Engineer: A phenylalanine, one of an adjacent pair in a loop, marks this site on the USG-1 protein homolog from Azotobacter vinelandii.

The target sequence is: MSPAIDIAIVGATGTVGAAIVEILEERDFPVGQLHLLASPASAGKSVSFKGRNLRVKSIEAFDFAQVRLVFFAAGQAVTRQYASQARAAGCMLVDLSGALPLQQAPRVVAEVNPQVLEKLEAPCQVTSPASQVVALALALAPLRPLVRWRHLGVTACLPVSSLGREGVAELARQTTELLNGRPPKPRFFDRQIAFNLLGRVGDSDTAGHTGLERRLVEESRQVLDAPELKISVTCLMAPVFFGDSLSLAVQASQAIDPSAVRAALERAPGLELIEPDDCPTVIGDAVGQDVAYVGRVRTGVDDACELDLWIASDNVRKGSALNAVQLAELLIKQGR

The starting minibinder, of 97 residues, is: SEDQVMELFYRALRIWFIAFKLMRQGDKEGAIKKLEEAKKIFEEIKRLNPDDPEIKELVKKIDELIEEVKRGDPNALEKVEELLTELFEILYELMES

Analyst: Every structure and outcome here comes from computation, not experiment.

Engineer: The start is our first baseline. D51S and D52N remove two charges from a binder loop. Do they undermine its prospects?

Analyst: The start has no reliable docked position, so neither aspartate has known contacts. The mutant is predicted to fare just as poorly, and the start stays.

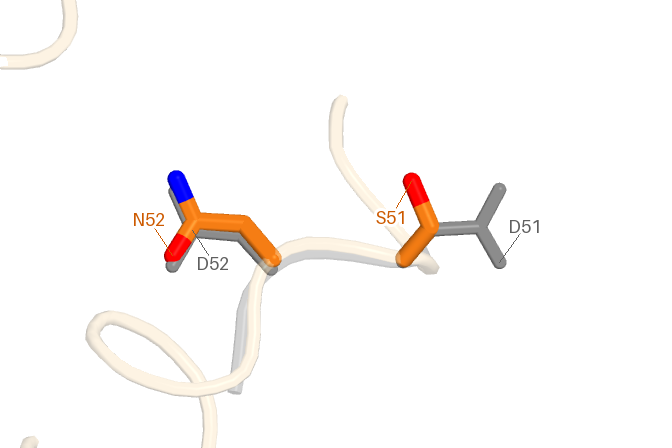
D51S and D52N, with the old binder overlaid on the new pose, old side chains gray and new ones orange; target residues, blue in other close-ups, are too distant to draw. Dashes in these pictures mark polar contacts in a single prediction; a bond that most other predictions lack is treated as absent in the text.

Engineer: Tell me if K21R in helix 1, N49D in a loop and Y92W in helix 4 compromise binding.

Analyst: Again there are no contacts to trust. Predicted binding is equally poor, and none is kept.

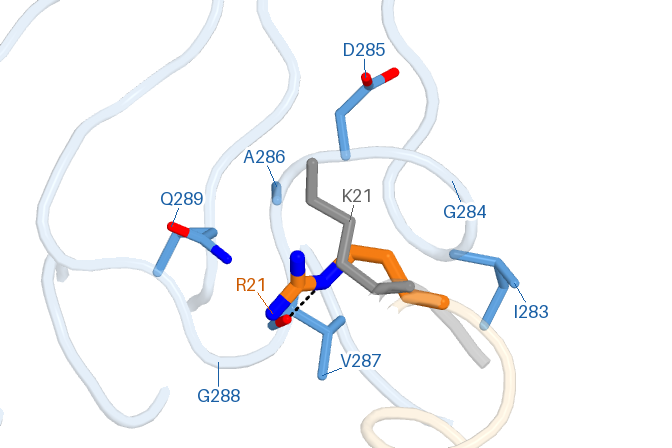
K21R beside target residues Ile283 to Gln289.

Engineer: What's the likely effect of K21R with L83F, in helix 4?

Analyst: Likely no real change. The binder's placement remains uncertain, and the baseline stands.

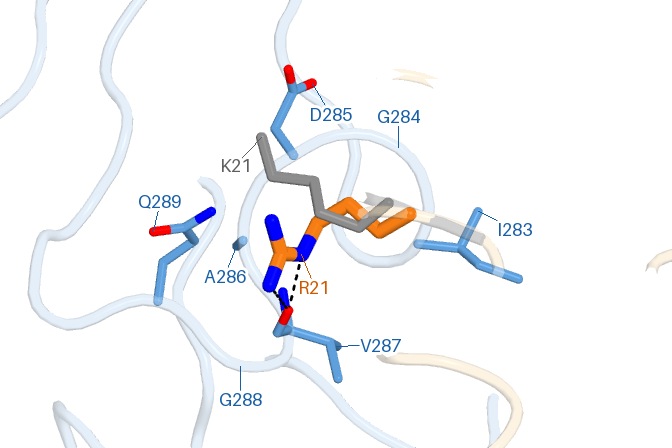
K21R with the target loop from Ile283 to Gln289.

Engineer: After I45F, in helix 2, how well does this binder bind?

Analyst: Probably far better than before, and this becomes the baseline. The binder now docks convincingly, yet Phe45 makes no lasting target contact, so contacts don't explain the gain. The ring may help pack the binder's own helices.

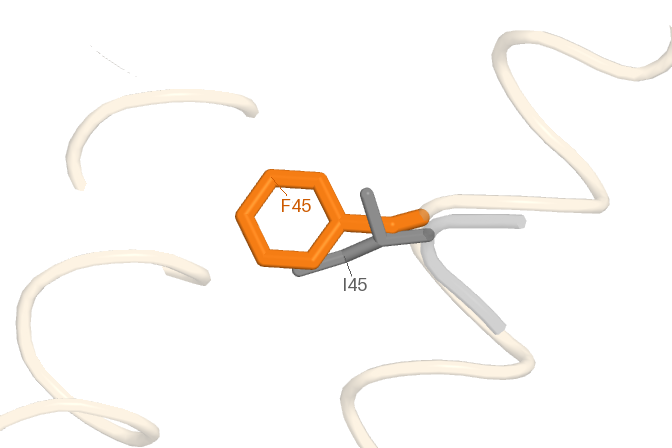
I45F, with no target residue near enough to draw.

Engineer: Would Q4E and K21R, both in helix 1, likely compromise the binder's hold?

Analyst: Gln4 has no steady partner, while Lys21 rests against target Gly284 and hydrogen-bonds to the backbone of Asp285 and Val287. The hold probably stays the same, and neither is kept. Glu4 is also unengaged. Arg21 adds target Gln289 but makes the same hydrogen bonds, apparently doing much the same job.

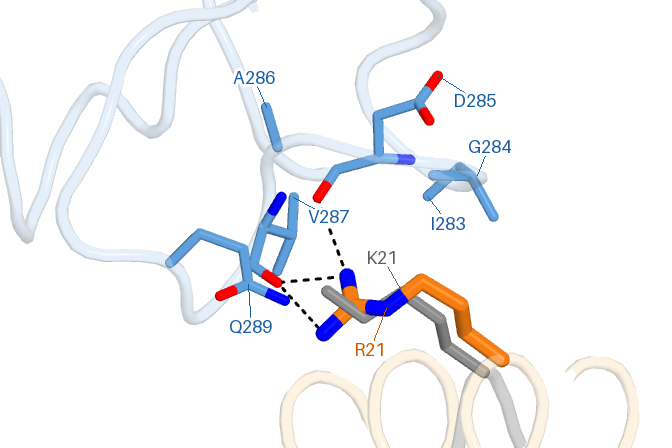
K21R near target Gly284, Asp285, Val287 and Gln289.

Engineer: Tell me whether the R24M mutant gains or loses affinity.

Analyst: Arg24, in helix 1, has no consistent target contact. Predicted affinity is about unchanged, so the baseline stays. Met24 finds no partner either, which probably explains it.

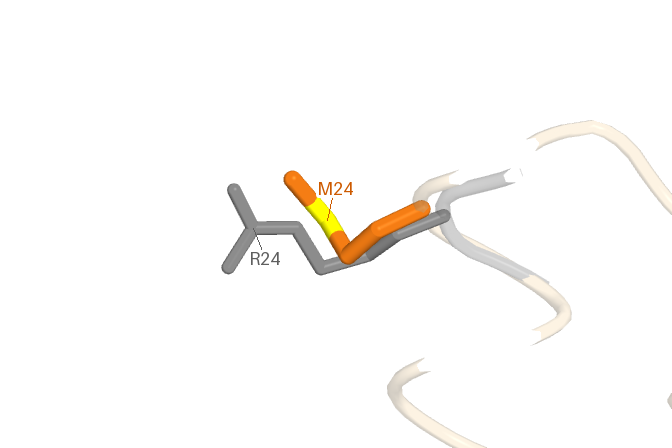
R24M, with no target residue close enough to show.

Engineer: Does Y92E undermine what the baseline already does well?

Analyst: Tyr92 lies against target Arg173, Thr176, Glu177 and Arg182, hydrogen-bonding to the last. Yes, predicted binding weakens, so tyrosine stays. Glu92 keeps only a salt bridge to Arg182, and binder Asp3 loses its bridges to target Lys45 and Arg165. A charge pair seemingly cannot replace the ring's broad packing.

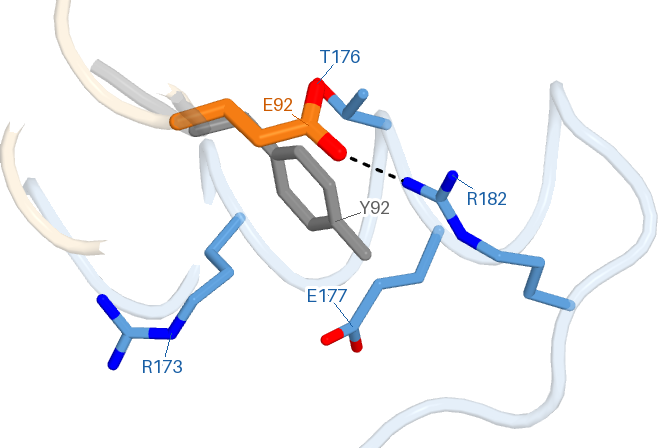
Y92E with target Arg173, Thr176, Glu177 and Arg182.

Engineer: Tell me if K21R, L91F and M95E together compromise binding.

Analyst: Lys21 holds the target loop as before. In helix 4, Leu91 touches target Ala169 and Met95 only grazes Arg187. They strengthen predicted binding, and all three enter the baseline.

Phe91 covers target Ala169 and Ala172, whose small side chains leave room for a ring. Glu95 forms a salt bridge with target Arg173, and Arg21 lies along Gly284, Asp285 and Gln289, though binder Asp3 loses its bridges. K21R's earlier neutral showing points toward helix 4, but no mutation is isolated.

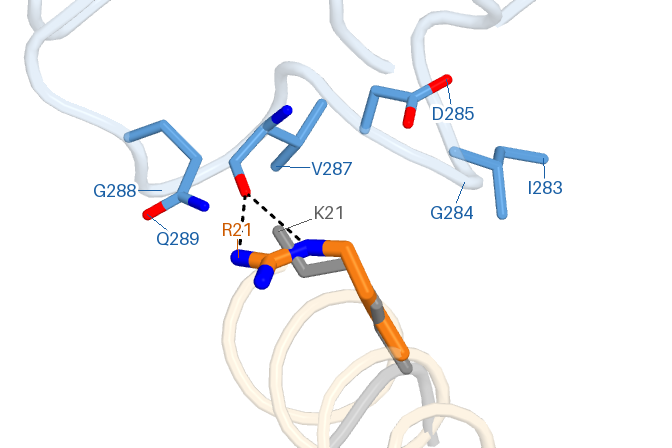
K21R against target Gly284, Asp285, Val287 and Gln289.

Engineer: What's the likely effect of M6E with R21I?

Analyst: Met6, in helix 1, contacts target Arg165, Glu166 and Ala169, and Arg21 hydrogen-bonds to the backbone of Val287. Likely a loss in binding, so both are dropped. Glu6 retains only Ala169 and may be repelled by Glu166. Ile21 still touches the loop, but its side chain cannot donate a hydrogen bond. Either could be responsible.

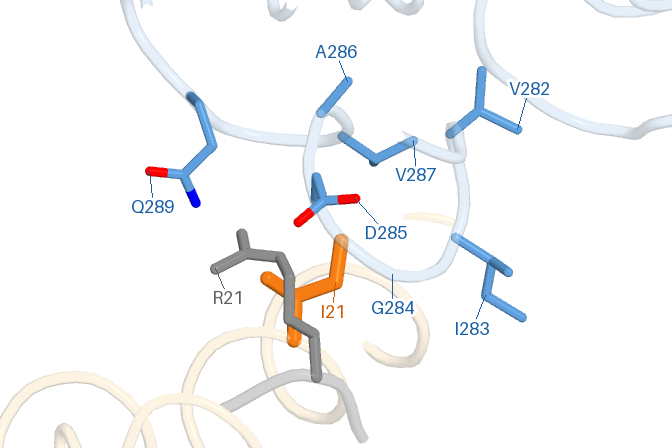
R21I beside target Ile283, Gly284, Asp285 and Val287.

Engineer: After A12F, in helix 1, how well does it bind?

Analyst: Ala12 has no lasting target contact. The mutant probably binds about as well as before and isn't kept. Phe12 doesn't engage the target either, so its bulk appears to add nothing.

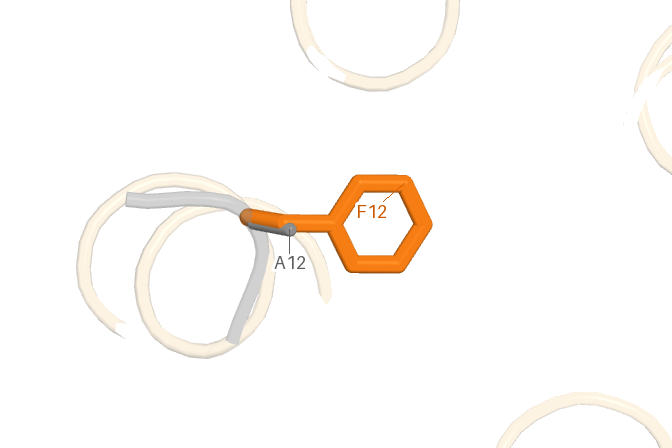
A12F, with no target residue within drawing range.

Engineer: Would E7M likely loosen the hold?

Analyst: Glu7, in helix 1, leans on target Arg165. The hold probably stays the same, as does the baseline. Met7 adds target Thr15 and binder Asp3 regains its bridges, but Tyr92 loses its hydrogen bond to target Arg182, perhaps offsetting those gains.

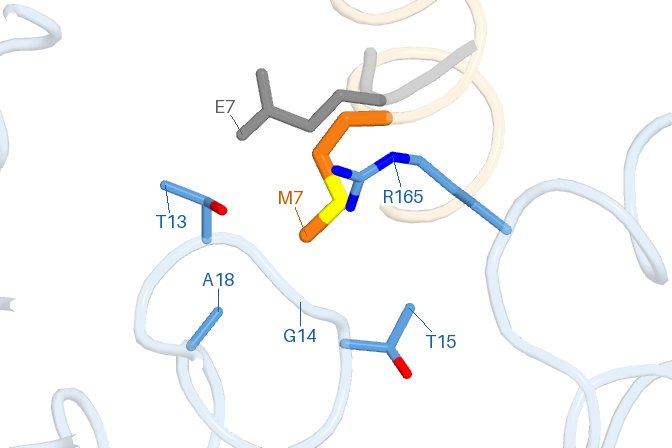
E7M near target Thr13, Gly14, Thr15, Ala18 and Arg165.

Engineer: Tell me whether pairing Q4E with E7M gains or loses affinity.

Analyst: Gln4 is unengaged, and Glu7 touches target Arg165. The mutant gains slightly in predicted affinity and becomes the baseline. Met7 again reaches Thr15, and binder Asp3's bridges return. Glu4 has no steady partner, so its contacts don't explain the edge over E7M alone.

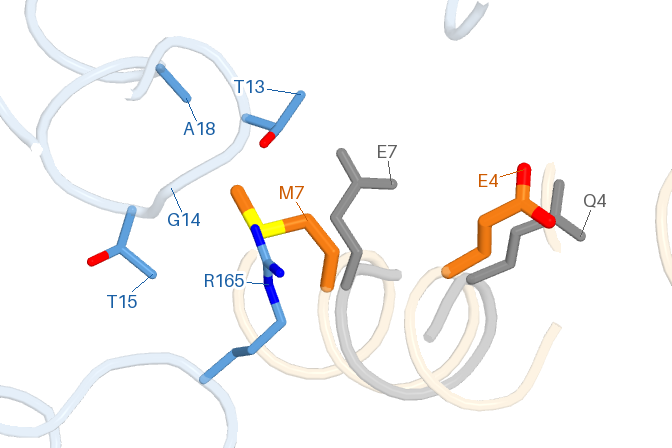
E7M and Q4E, with target residues including Thr15 and Arg165.

Engineer: Do M6W, F9L and E95A undermine the baseline?

Analyst: Met6 contacts target Arg165, Glu166 and Ala169, its helix neighbor Phe9 covers Val168 and Ala172, and Glu95 pairs with Arg173. Yes, predicted binding is far worse, and none is kept. Trp6 loses Glu166, Leu9 has no steady contact, and Ala95 touches Arg173 without a salt bridge. Binder Leu13 also leaves target Phe241. Poorer packing and lost charge pairing probably combine, in unknown shares.

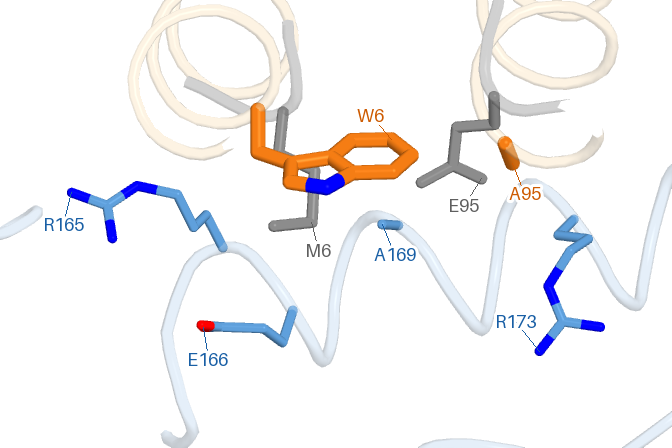
M6W and E95A with target Arg165, Glu166, Ala169 and Arg173.

Engineer: Tell me if M7S compromises binding.

Analyst: Met7 spans target Thr15 and Arg165. Yes, predicted binding slips slightly, so methionine stays. Ser7 touches only Arg165, which loses its bridge to binder Asp3. Shorter reach may matter, but modestly, since glutamate also misses Thr15 and E7M alone is neutral.

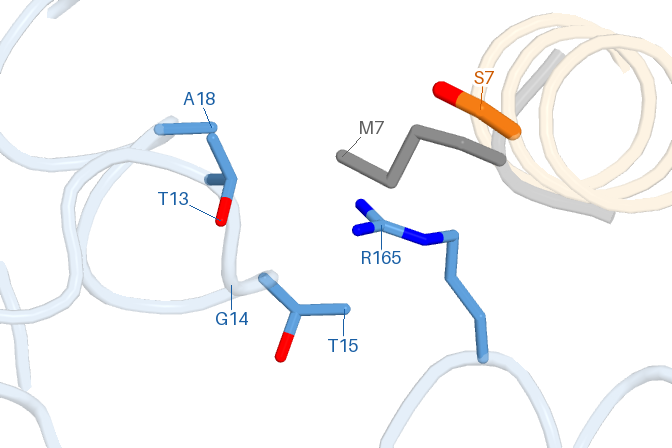
M7S near target Thr13, Gly14, Thr15, Ala18 and Arg165.

Engineer: Which design comes out best?

Analyst: The one carrying Q4E, E7M, K21R, I45F, L91F and M95E, predicted to bind far better than the start.

Its sequence is: SEDEVMMLFYRALRIWFIAFRLMRQGDKEGAIKKLEEAKKIFEEFKRLNPDDPEIKELVKKIDELIEEVKRGDPNALEKVEELLTELFEIFYELEES

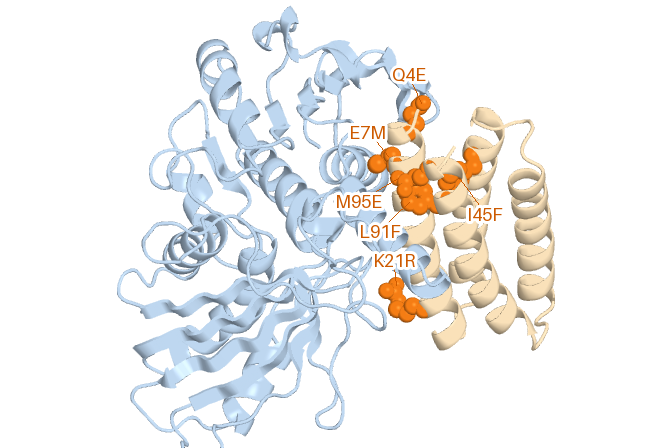
The final complex, with the target pale blue, the binder pale orange and side chains that differ from the start as orange spheres.

Engineer: What does this target want from a binder?

Analyst: The predictions favor a hydrophobic face on helices 1 and 4, with Phe45 helping from outside the interface. Binder Tyr10, Leu13, Phe17 and Phe88 surround the target's Phe241 and Phe242, though no mutant tests them. Met6 and the rings of Phe9 and Phe91 cover the target helix around Ala169 and Ala172, while Met7 reaches Thr15.

At the edges, they favor a long hydrogen-bond donor at binder position 21 for the target loop's backbone, tyrosine at 92, and matched charges: Asp3 with target Lys45 and Arg165, Arg14 with target Asp314, Glu95 with target Arg173, and Glu96 with target Arg182. They disfavor glutamate at 92 and, mildly, serine at 7. Judged only in combination, glutamate or tryptophan at 6, leucine at 9, isoleucine at 21 and alanine at 95 also look best avoided.